Interviewer: The target is profilin from Boletales: MSWQVYVDSNLVGTGKVARAAILGQKGGVWAASAGFTLTPEEQKAITAAFGNLGATQASGVRLAGQKFFVTRTDEVDSVIHGRKQNDGCTIVKTKQAILVTEYDAPTQAQESFTVVDGLAKYLRSVGY

The starting nanobody, numbered sequentially along its chain, is: DVQLVESGGGLVQPGGSLRLSCAYSGSISSIIVMDWYRQAPGKERELVAGIISIGPNYADSTNYADSVKGRFTISRDSAKNTVYLQMNSLKPEDTAVYYCNAPIFEGGGTKHYWGQGTQVTVSS

Designer: Every structure and outcome here is a model's prediction, plausible but never checked by measurement.

Interviewer: Round 1 makes the binder mutations I31V in CDR1 and F105G in CDR3. The starting design has no reliable pose, so their old contacts are unknown. Gain or loss?

Designer: A predicted loss. Both remove hydrophobic bulk, but the pose stays uncertain, so contacts offer no explanation. The start remains the reference, our best design so far.

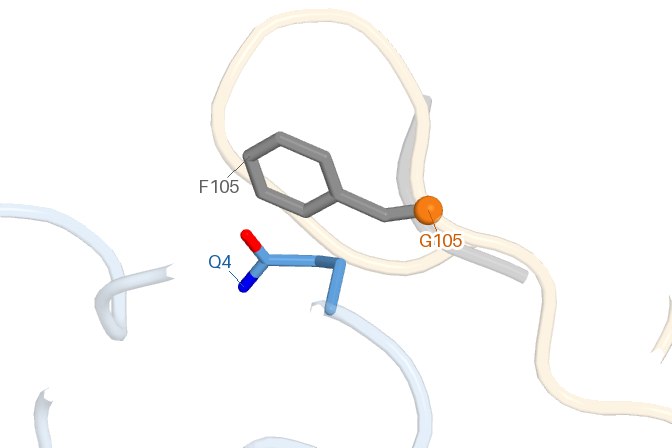
F105G near target Q4, with the old binder laid onto the new pose, the old side chain gray, the new orange and target residues blue. Only one of the repeated predictions is pictured each time, with dashes for its possible hydrogen bonds; a bond that most other predictions lack is treated as absent in the text.

Interviewer: Round 2 puts aromatics in CDR2 and CDR3 with I54F and F105Y, again without known contacts. Does it lose affinity?

Designer: Yes, it is expected to. No dependable pose emerges to say why, and both are dropped.

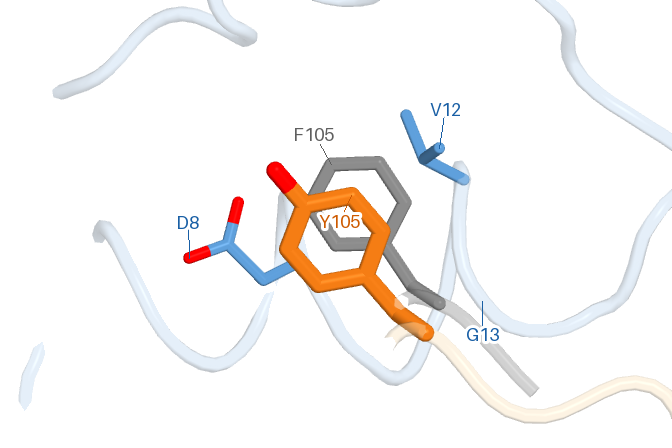
F105Y near target D8, V12 and G13, with the old binder laid onto the new pose.

Interviewer: Round 3 shrinks one side chain with I54A and enlarges another in CDR3 with T110F. Do they damage binding?

Designer: They do, in the model. The binder's placement is still unresolved, leaving the cause open, and we keep the start.

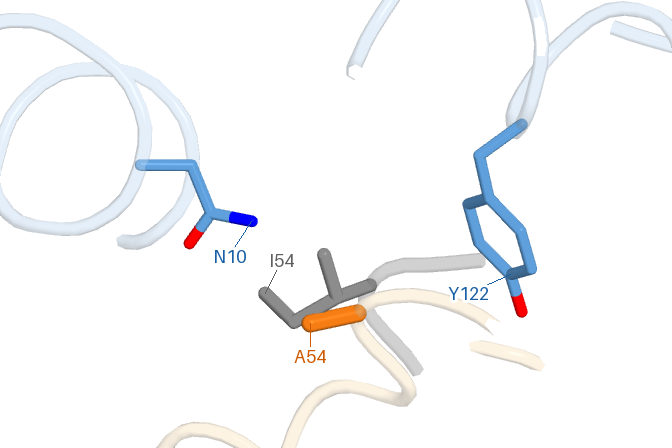
I54A near target N10 and Y122, with the old binder laid onto the new pose.

Interviewer: Round 4 pairs I28D in CDR1 with I54G, replacing isoleucines whose contacts are unknown. Is it an upgrade?

Designer: Yes, a predicted upgrade, and the new reference. A confident pose appears, with D28 grazing profilin's V5 and the G54 backbone hydrogen-bonding to profilin's Y128. Glycine may let CDR2 bend toward that tyrosine, though D28 could also contribute.

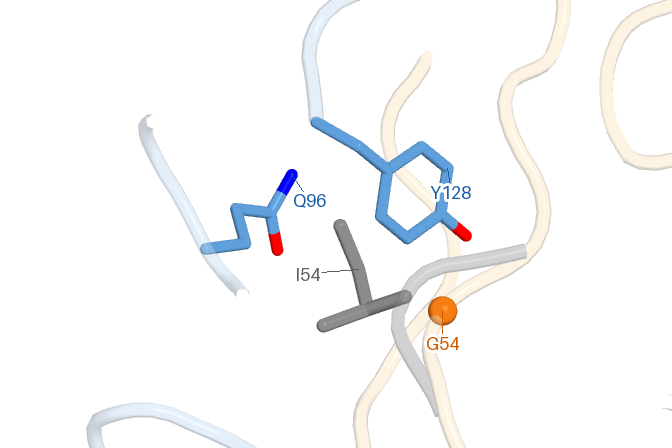
I54G with target Q96 and Y128.

Interviewer: Round 5 is I32Y with V33L, in CDR1. I32 rests against target M1, W3, Y6, V126 and Y128, and V33 against target V126. Which way does binding go?

Designer: Seemingly a large loss, and the pose becomes unreliable. I32 sits where profilin's two terminal helices come together, so larger side chains here may crowd the fit. Neither mutation is kept.

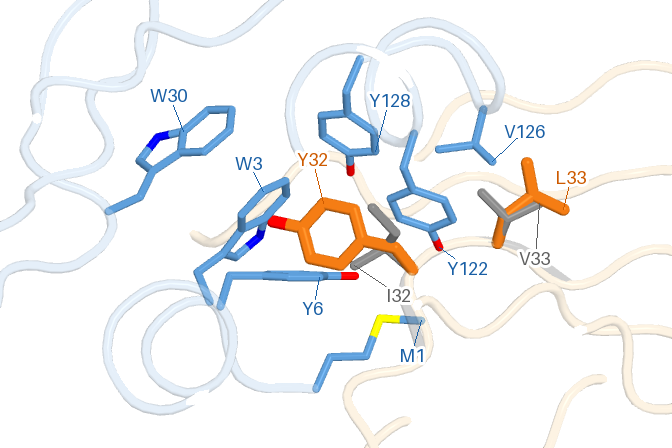
I32Y and V33L laid onto the earlier pose, near target W3, Y6, V126 and Y128.

Interviewer: Round 6 tries S30Y and I32L, replacing that same isoleucine. S30 lies against target S2 and Y6, hydrogen-bonding to the S2 backbone and, through its own backbone, to Y6. Is affinity lost?

Designer: No, predicted affinity rises, and both join the reference. Y30 spreads over target S2, W3, V5 and Y6, while L32 packs against target W3 and Y128. The ring's wider coverage of the N-terminal helix may outweigh the lost hydrogen bonds, including one from binder Y58 to the target's G27 backbone. The credit can't be divided between the mutations.

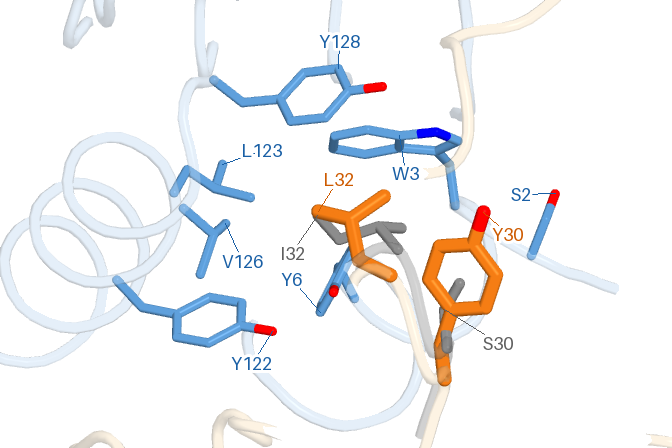
I32L and S30Y with target S2, W3, Y6 and Y128.

Interviewer: Round 7 combines S29K in CDR1 with I52P in CDR2. S29 has no consistent contact, and I52 leans on target Y128. Does binding suffer?

Designer: It doesn't; modelled binding improves, and both carry forward. P52 stays on Y128, and K29 brushes target M1. However, binder S53 and G55 lose backbone hydrogen bonds to Y128, and binder Y58 leaves target K26. Proline might stiffen the loop usefully, but the contacts don't explain the gain.

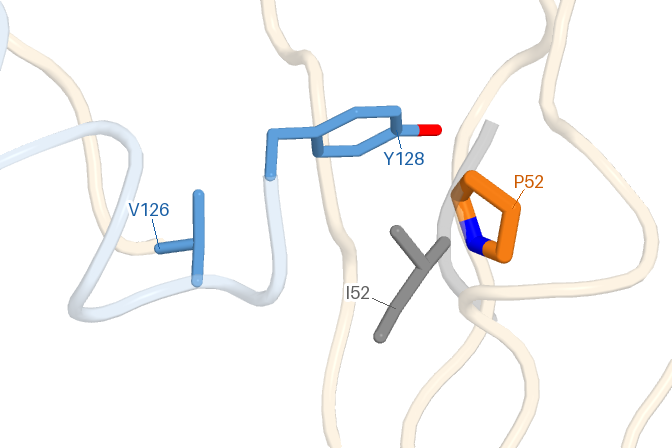
I52P with target V126 and Y128.

Interviewer: Round 8 brings Y58L in CDR2 and F105V. Y58 only skims target Y128, while F105 nestles among target N10, G118, L119 and Y122. Does this beat the reference?

Designer: No, it's a steep predicted downgrade, so both are dropped. The pose shifts, L58 finds no lasting partner, and V105 lies against target Y6 and Y122. Valine probably can't fill the space between the helices as phenylalanine does, though Y58L may share the blame.

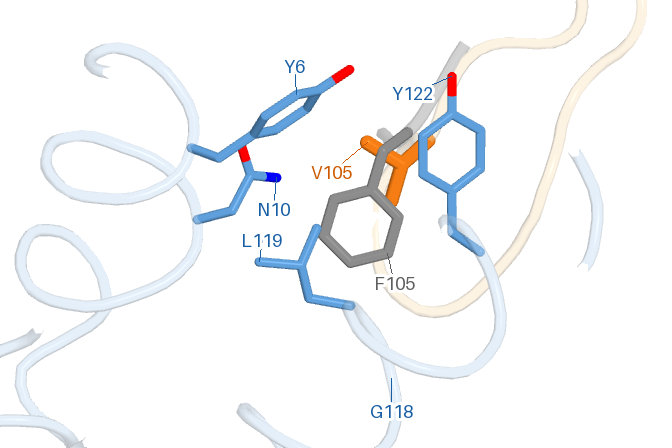
F105V with target Y6, N10, G118, L119 and Y122.

Interviewer: Round 9 is L32W plus P103E in CDR3. L32 now touches target W3, Y6 and Y128. P103 sits on target V126, and its backbone hydrogen-bonds to target Y122. A gain or a loss?

Designer: Seemingly a heavy loss, with no trustworthy pose, so the reference stands. Tryptophan may be too large among those aromatics, and glutamate would bring charge onto a hydrophobic patch. Either could be responsible.

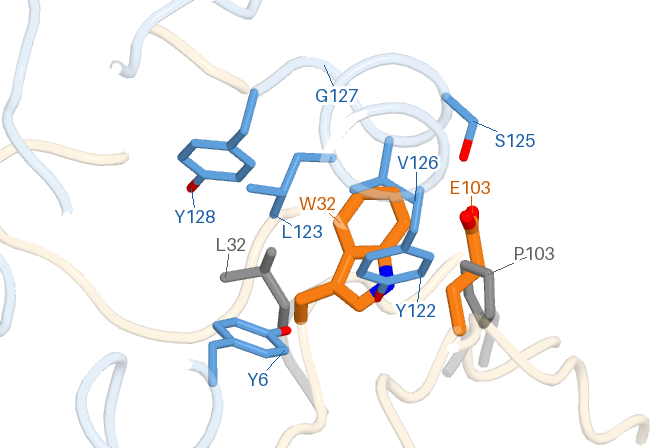
L32W and P103E laid onto the earlier pose, near target Y6, Y122, V126 and Y128.

Interviewer: Round 10 replaces that proline with P103L and adds D28Q, where the aspartate just reaches target M1. Does affinity fall?

Designer: Yes, sharply in the prediction, and the pose is no longer confident. We keep neither. Leucine is hydrophobic, so I suspect what's missing is proline's compact ring and its restraint on the backbone.

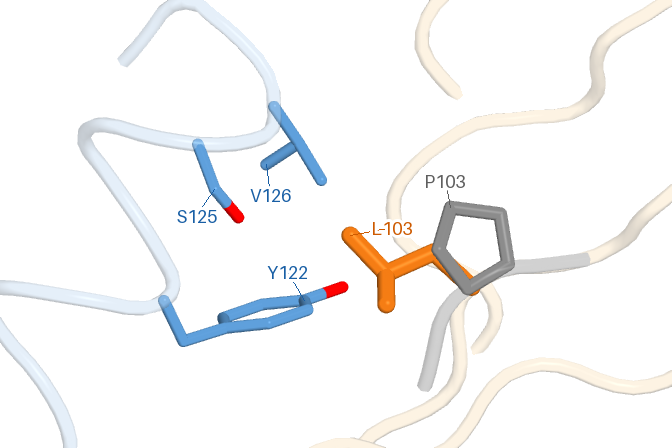
P103L laid onto the earlier pose, near target Y122, S125 and V126.

Interviewer: Round 11 makes G55P and Y58R in CDR2. G55 lightly touches target W3, as Y58 does target Y128. Is binding harmed?

Designer: It isn't; computed binding is about level, and the reference stays. P55 only brushes W3, and R58 holds no steady contact. Both positions seem peripheral in this pose, which also points toward F105V as the trouble in round 8.

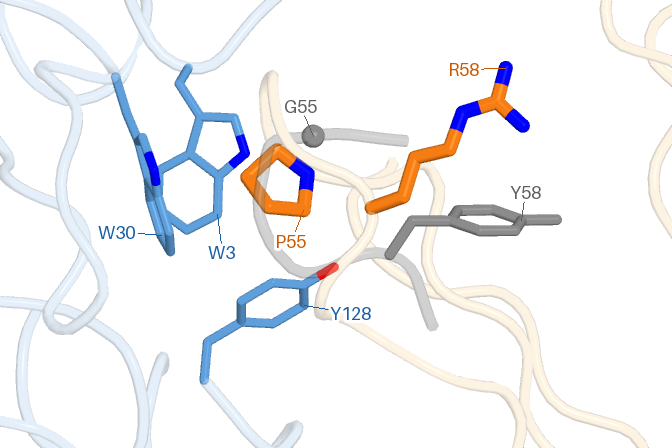
Y58R and G55P near target W3, W30 and Y128, with the old binder laid onto the new pose.

Interviewer: Round 12 pairs P103G with T110D. Proline and threonine both contact target Y122, and the proline also covers target V126. An upgrade?

Designer: No, a major predicted downgrade with no reliable pose, and it's discarded. Glycine probably loosens CDR3, while aspartate would set a charge against the tyrosine ring. Their effects can't be separated.

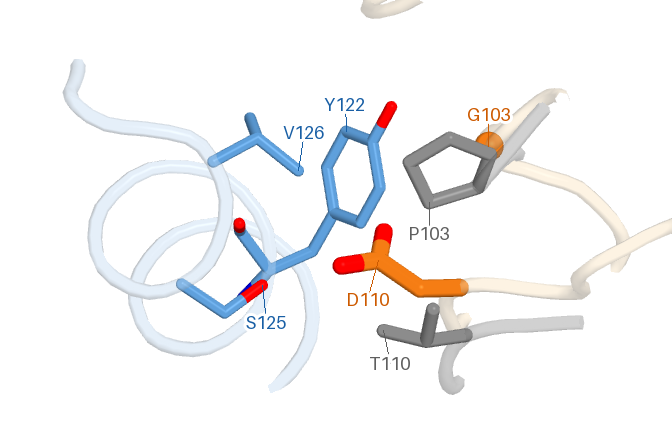
P103G and T110D laid onto the earlier pose, near target Y122, S125 and V126.

Interviewer: Round 13 changes CDR3 neighbors with P103T and I104L. Beside the proline's contacts, I104 only grazes target Y122. How does binding fare?

Designer: Seemingly another large loss, without a settled pose, so neither stays. I104L is a mild swap at a marginal contact, which makes the missing proline the likelier cause.

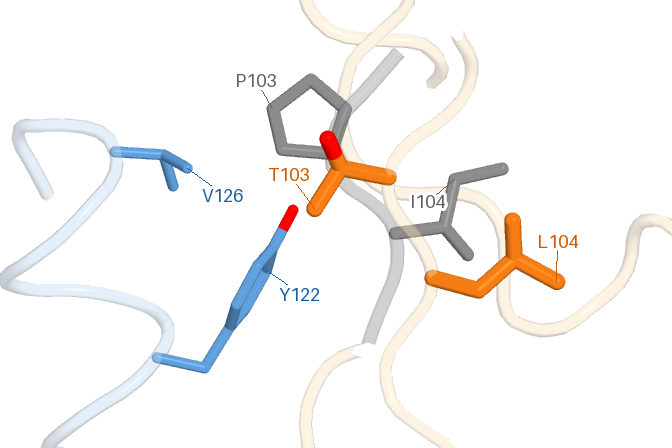
P103T and I104L with target Y122 and V126.

Interviewer: Round 14 tries V33I with Y58R. V33 rests on target V126, and Y58 skims target Y128. Does the variant lose affinity?

Designer: No, predicted affinity is roughly preserved, and the reference is unchanged. I33 keeps the V126 contact, R58 again has no stable partner, and binder A59 now meets target W30. Position 33 apparently has room for a slightly larger beta-branched side chain.

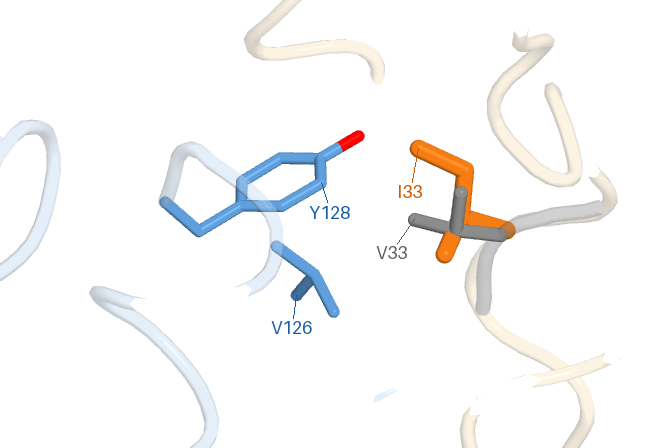
V33I with target V126 and Y128.

Interviewer: Round 15 is L32P and F105L. L32 sits among target W3, Y6 and Y128, and F105 among target N10, G118, L119 and Y122. Do they damage binding?

Designer: They do, severely in the model, and the pose becomes uncertain. Both are set aside. Proline may distort CDR1, and leucine lacks phenylalanine's broad, flat face, so either loop could lose its hold.

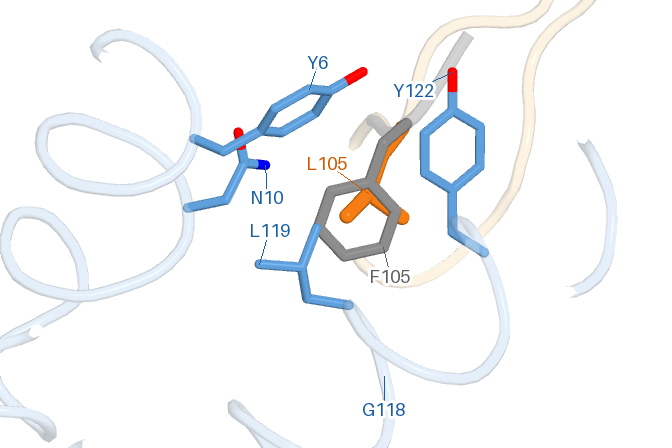
F105L with target Y6, N10, G118, L119 and Y122.

Interviewer: Round 16 combines Y30L and G54D. Y30 now covers target M1, S2, W3, V5 and Y6, while G54 is barely in reach of target Y128. Better than the reference?

Designer: No, a sideways move in the prediction, and it isn't adopted. L30 retains target S2 and Y6, and D54 has no regular contact. Binder L32 picks up target V126 and binder A59 gains target Y128, perhaps compensating. So neither the ring at 30 nor the glycine at 54 looks essential at this stage.

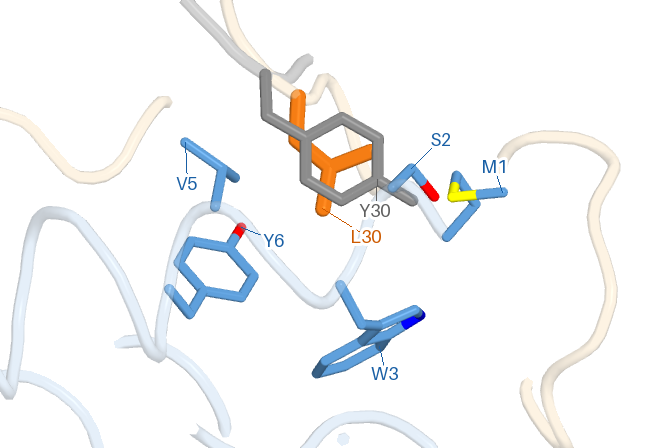
Y30L with target M1, S2, W3, V5 and Y6.

Interviewer: Round 17 exchanges prolines with P52Q and P103L. P52 lies on target Y128, and P103 engages target Y122 and V126. Gain or loss?

Designer: Seemingly a severe loss, with no credible pose, and we keep both prolines. Every variant lacking P103 fares this way, whatever its companion mutation, so the result says little about P52Q itself.

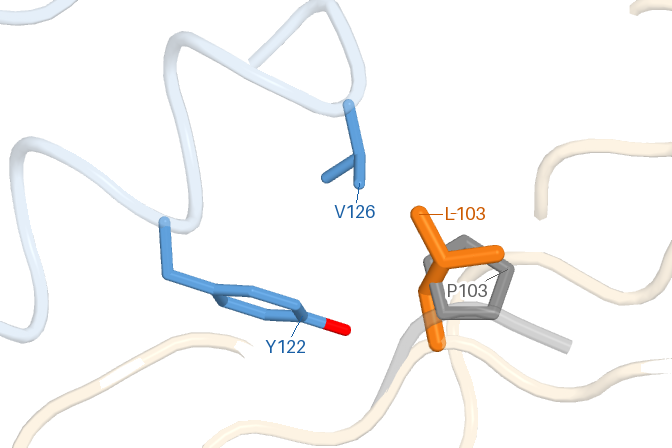
P103L with target Y122 and V126.

Interviewer: Round 18 is D28T with G55P. D28 has a faint contact with target M1, and G55 with target W3. Is affinity lost?

Designer: No, it is expected to rise, and this becomes the reference. T28 makes no steady contact, but P55 now packs against W3, a natural pairing of proline with an aromatic ring. In CDR1, K29 settles on target V5, and the Y30 backbone hydrogen-bonds to target Y6 as Y30 leaves target M1, S2 and W3. G55P brought no gain alongside Y58R, so any benefit may depend on its companion.

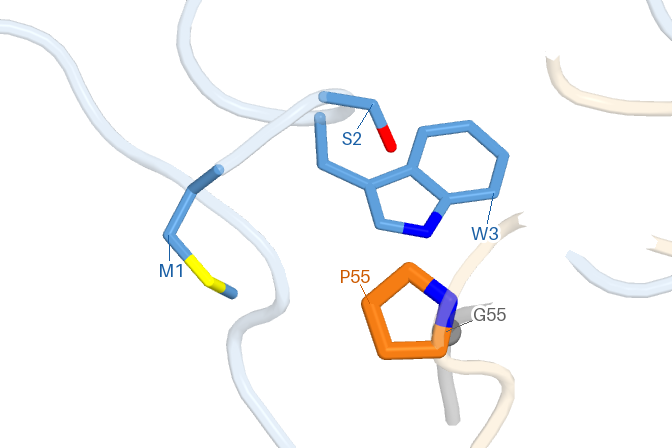
G55P with target M1, S2 and W3.

Interviewer: Which design is best overall?

Designer: That one, with a confident modelled interface and far better predicted binding than the start. It carries I28T, S29K, S30Y, I32L, I52P, I54G and G55P: DVQLVESGGGLVQPGGSLRLSCAYSGSTKYILVMDWYRQAPGKERELVAGIPSGPPNYADSTNYADSVKGRFTISRDSAKNTVYLQMNSLKPEDTAVYYCNAPIFEGGGTKHYWGQGTQVTVSS

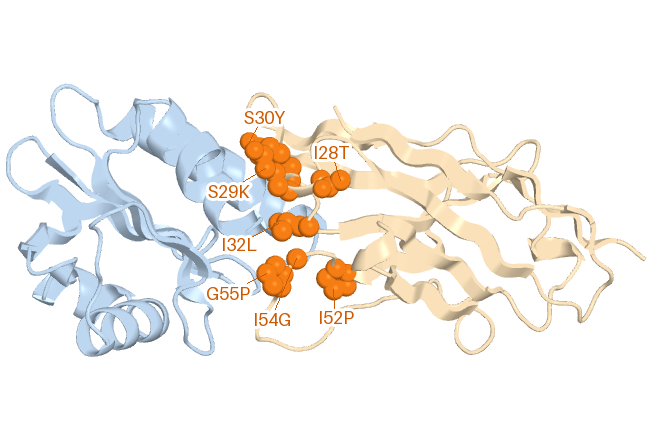
The final complex, with the target pale blue, the binder pale orange and side chains that differ from the start as orange spheres.

Interviewer: What does this target want from a binder?

Designer: The predictions favor close-fitting, mostly hydrophobic side chains across profilin's two terminal helices and Y128. In CDR3, they favor proline at 103, against target V126 with a backbone hydrogen bond to target Y122. They also favor phenylalanine at 105, among target N10, G118, L119 and Y122, with T110 supporting the Y122 contact.

In CDR1, they favor a medium aliphatic side chain such as leucine at 32, against target W3, Y6 and Y128, and valine or isoleucine at 33, on target V126. Tyrosine or leucine at 30 covers target Y6, while K29 lies on target V5. In CDR2, prolines at 52 and 55 suit the rings of target Y128 and W3. Y58 ends up against target K26 and W30, although earlier designs tolerate arginine there.

The predictions argue against replacing P103, shrinking F105, or putting an aromatic or proline at 32. Since the mutations all come in pairs, each of these single-position preferences is an inference.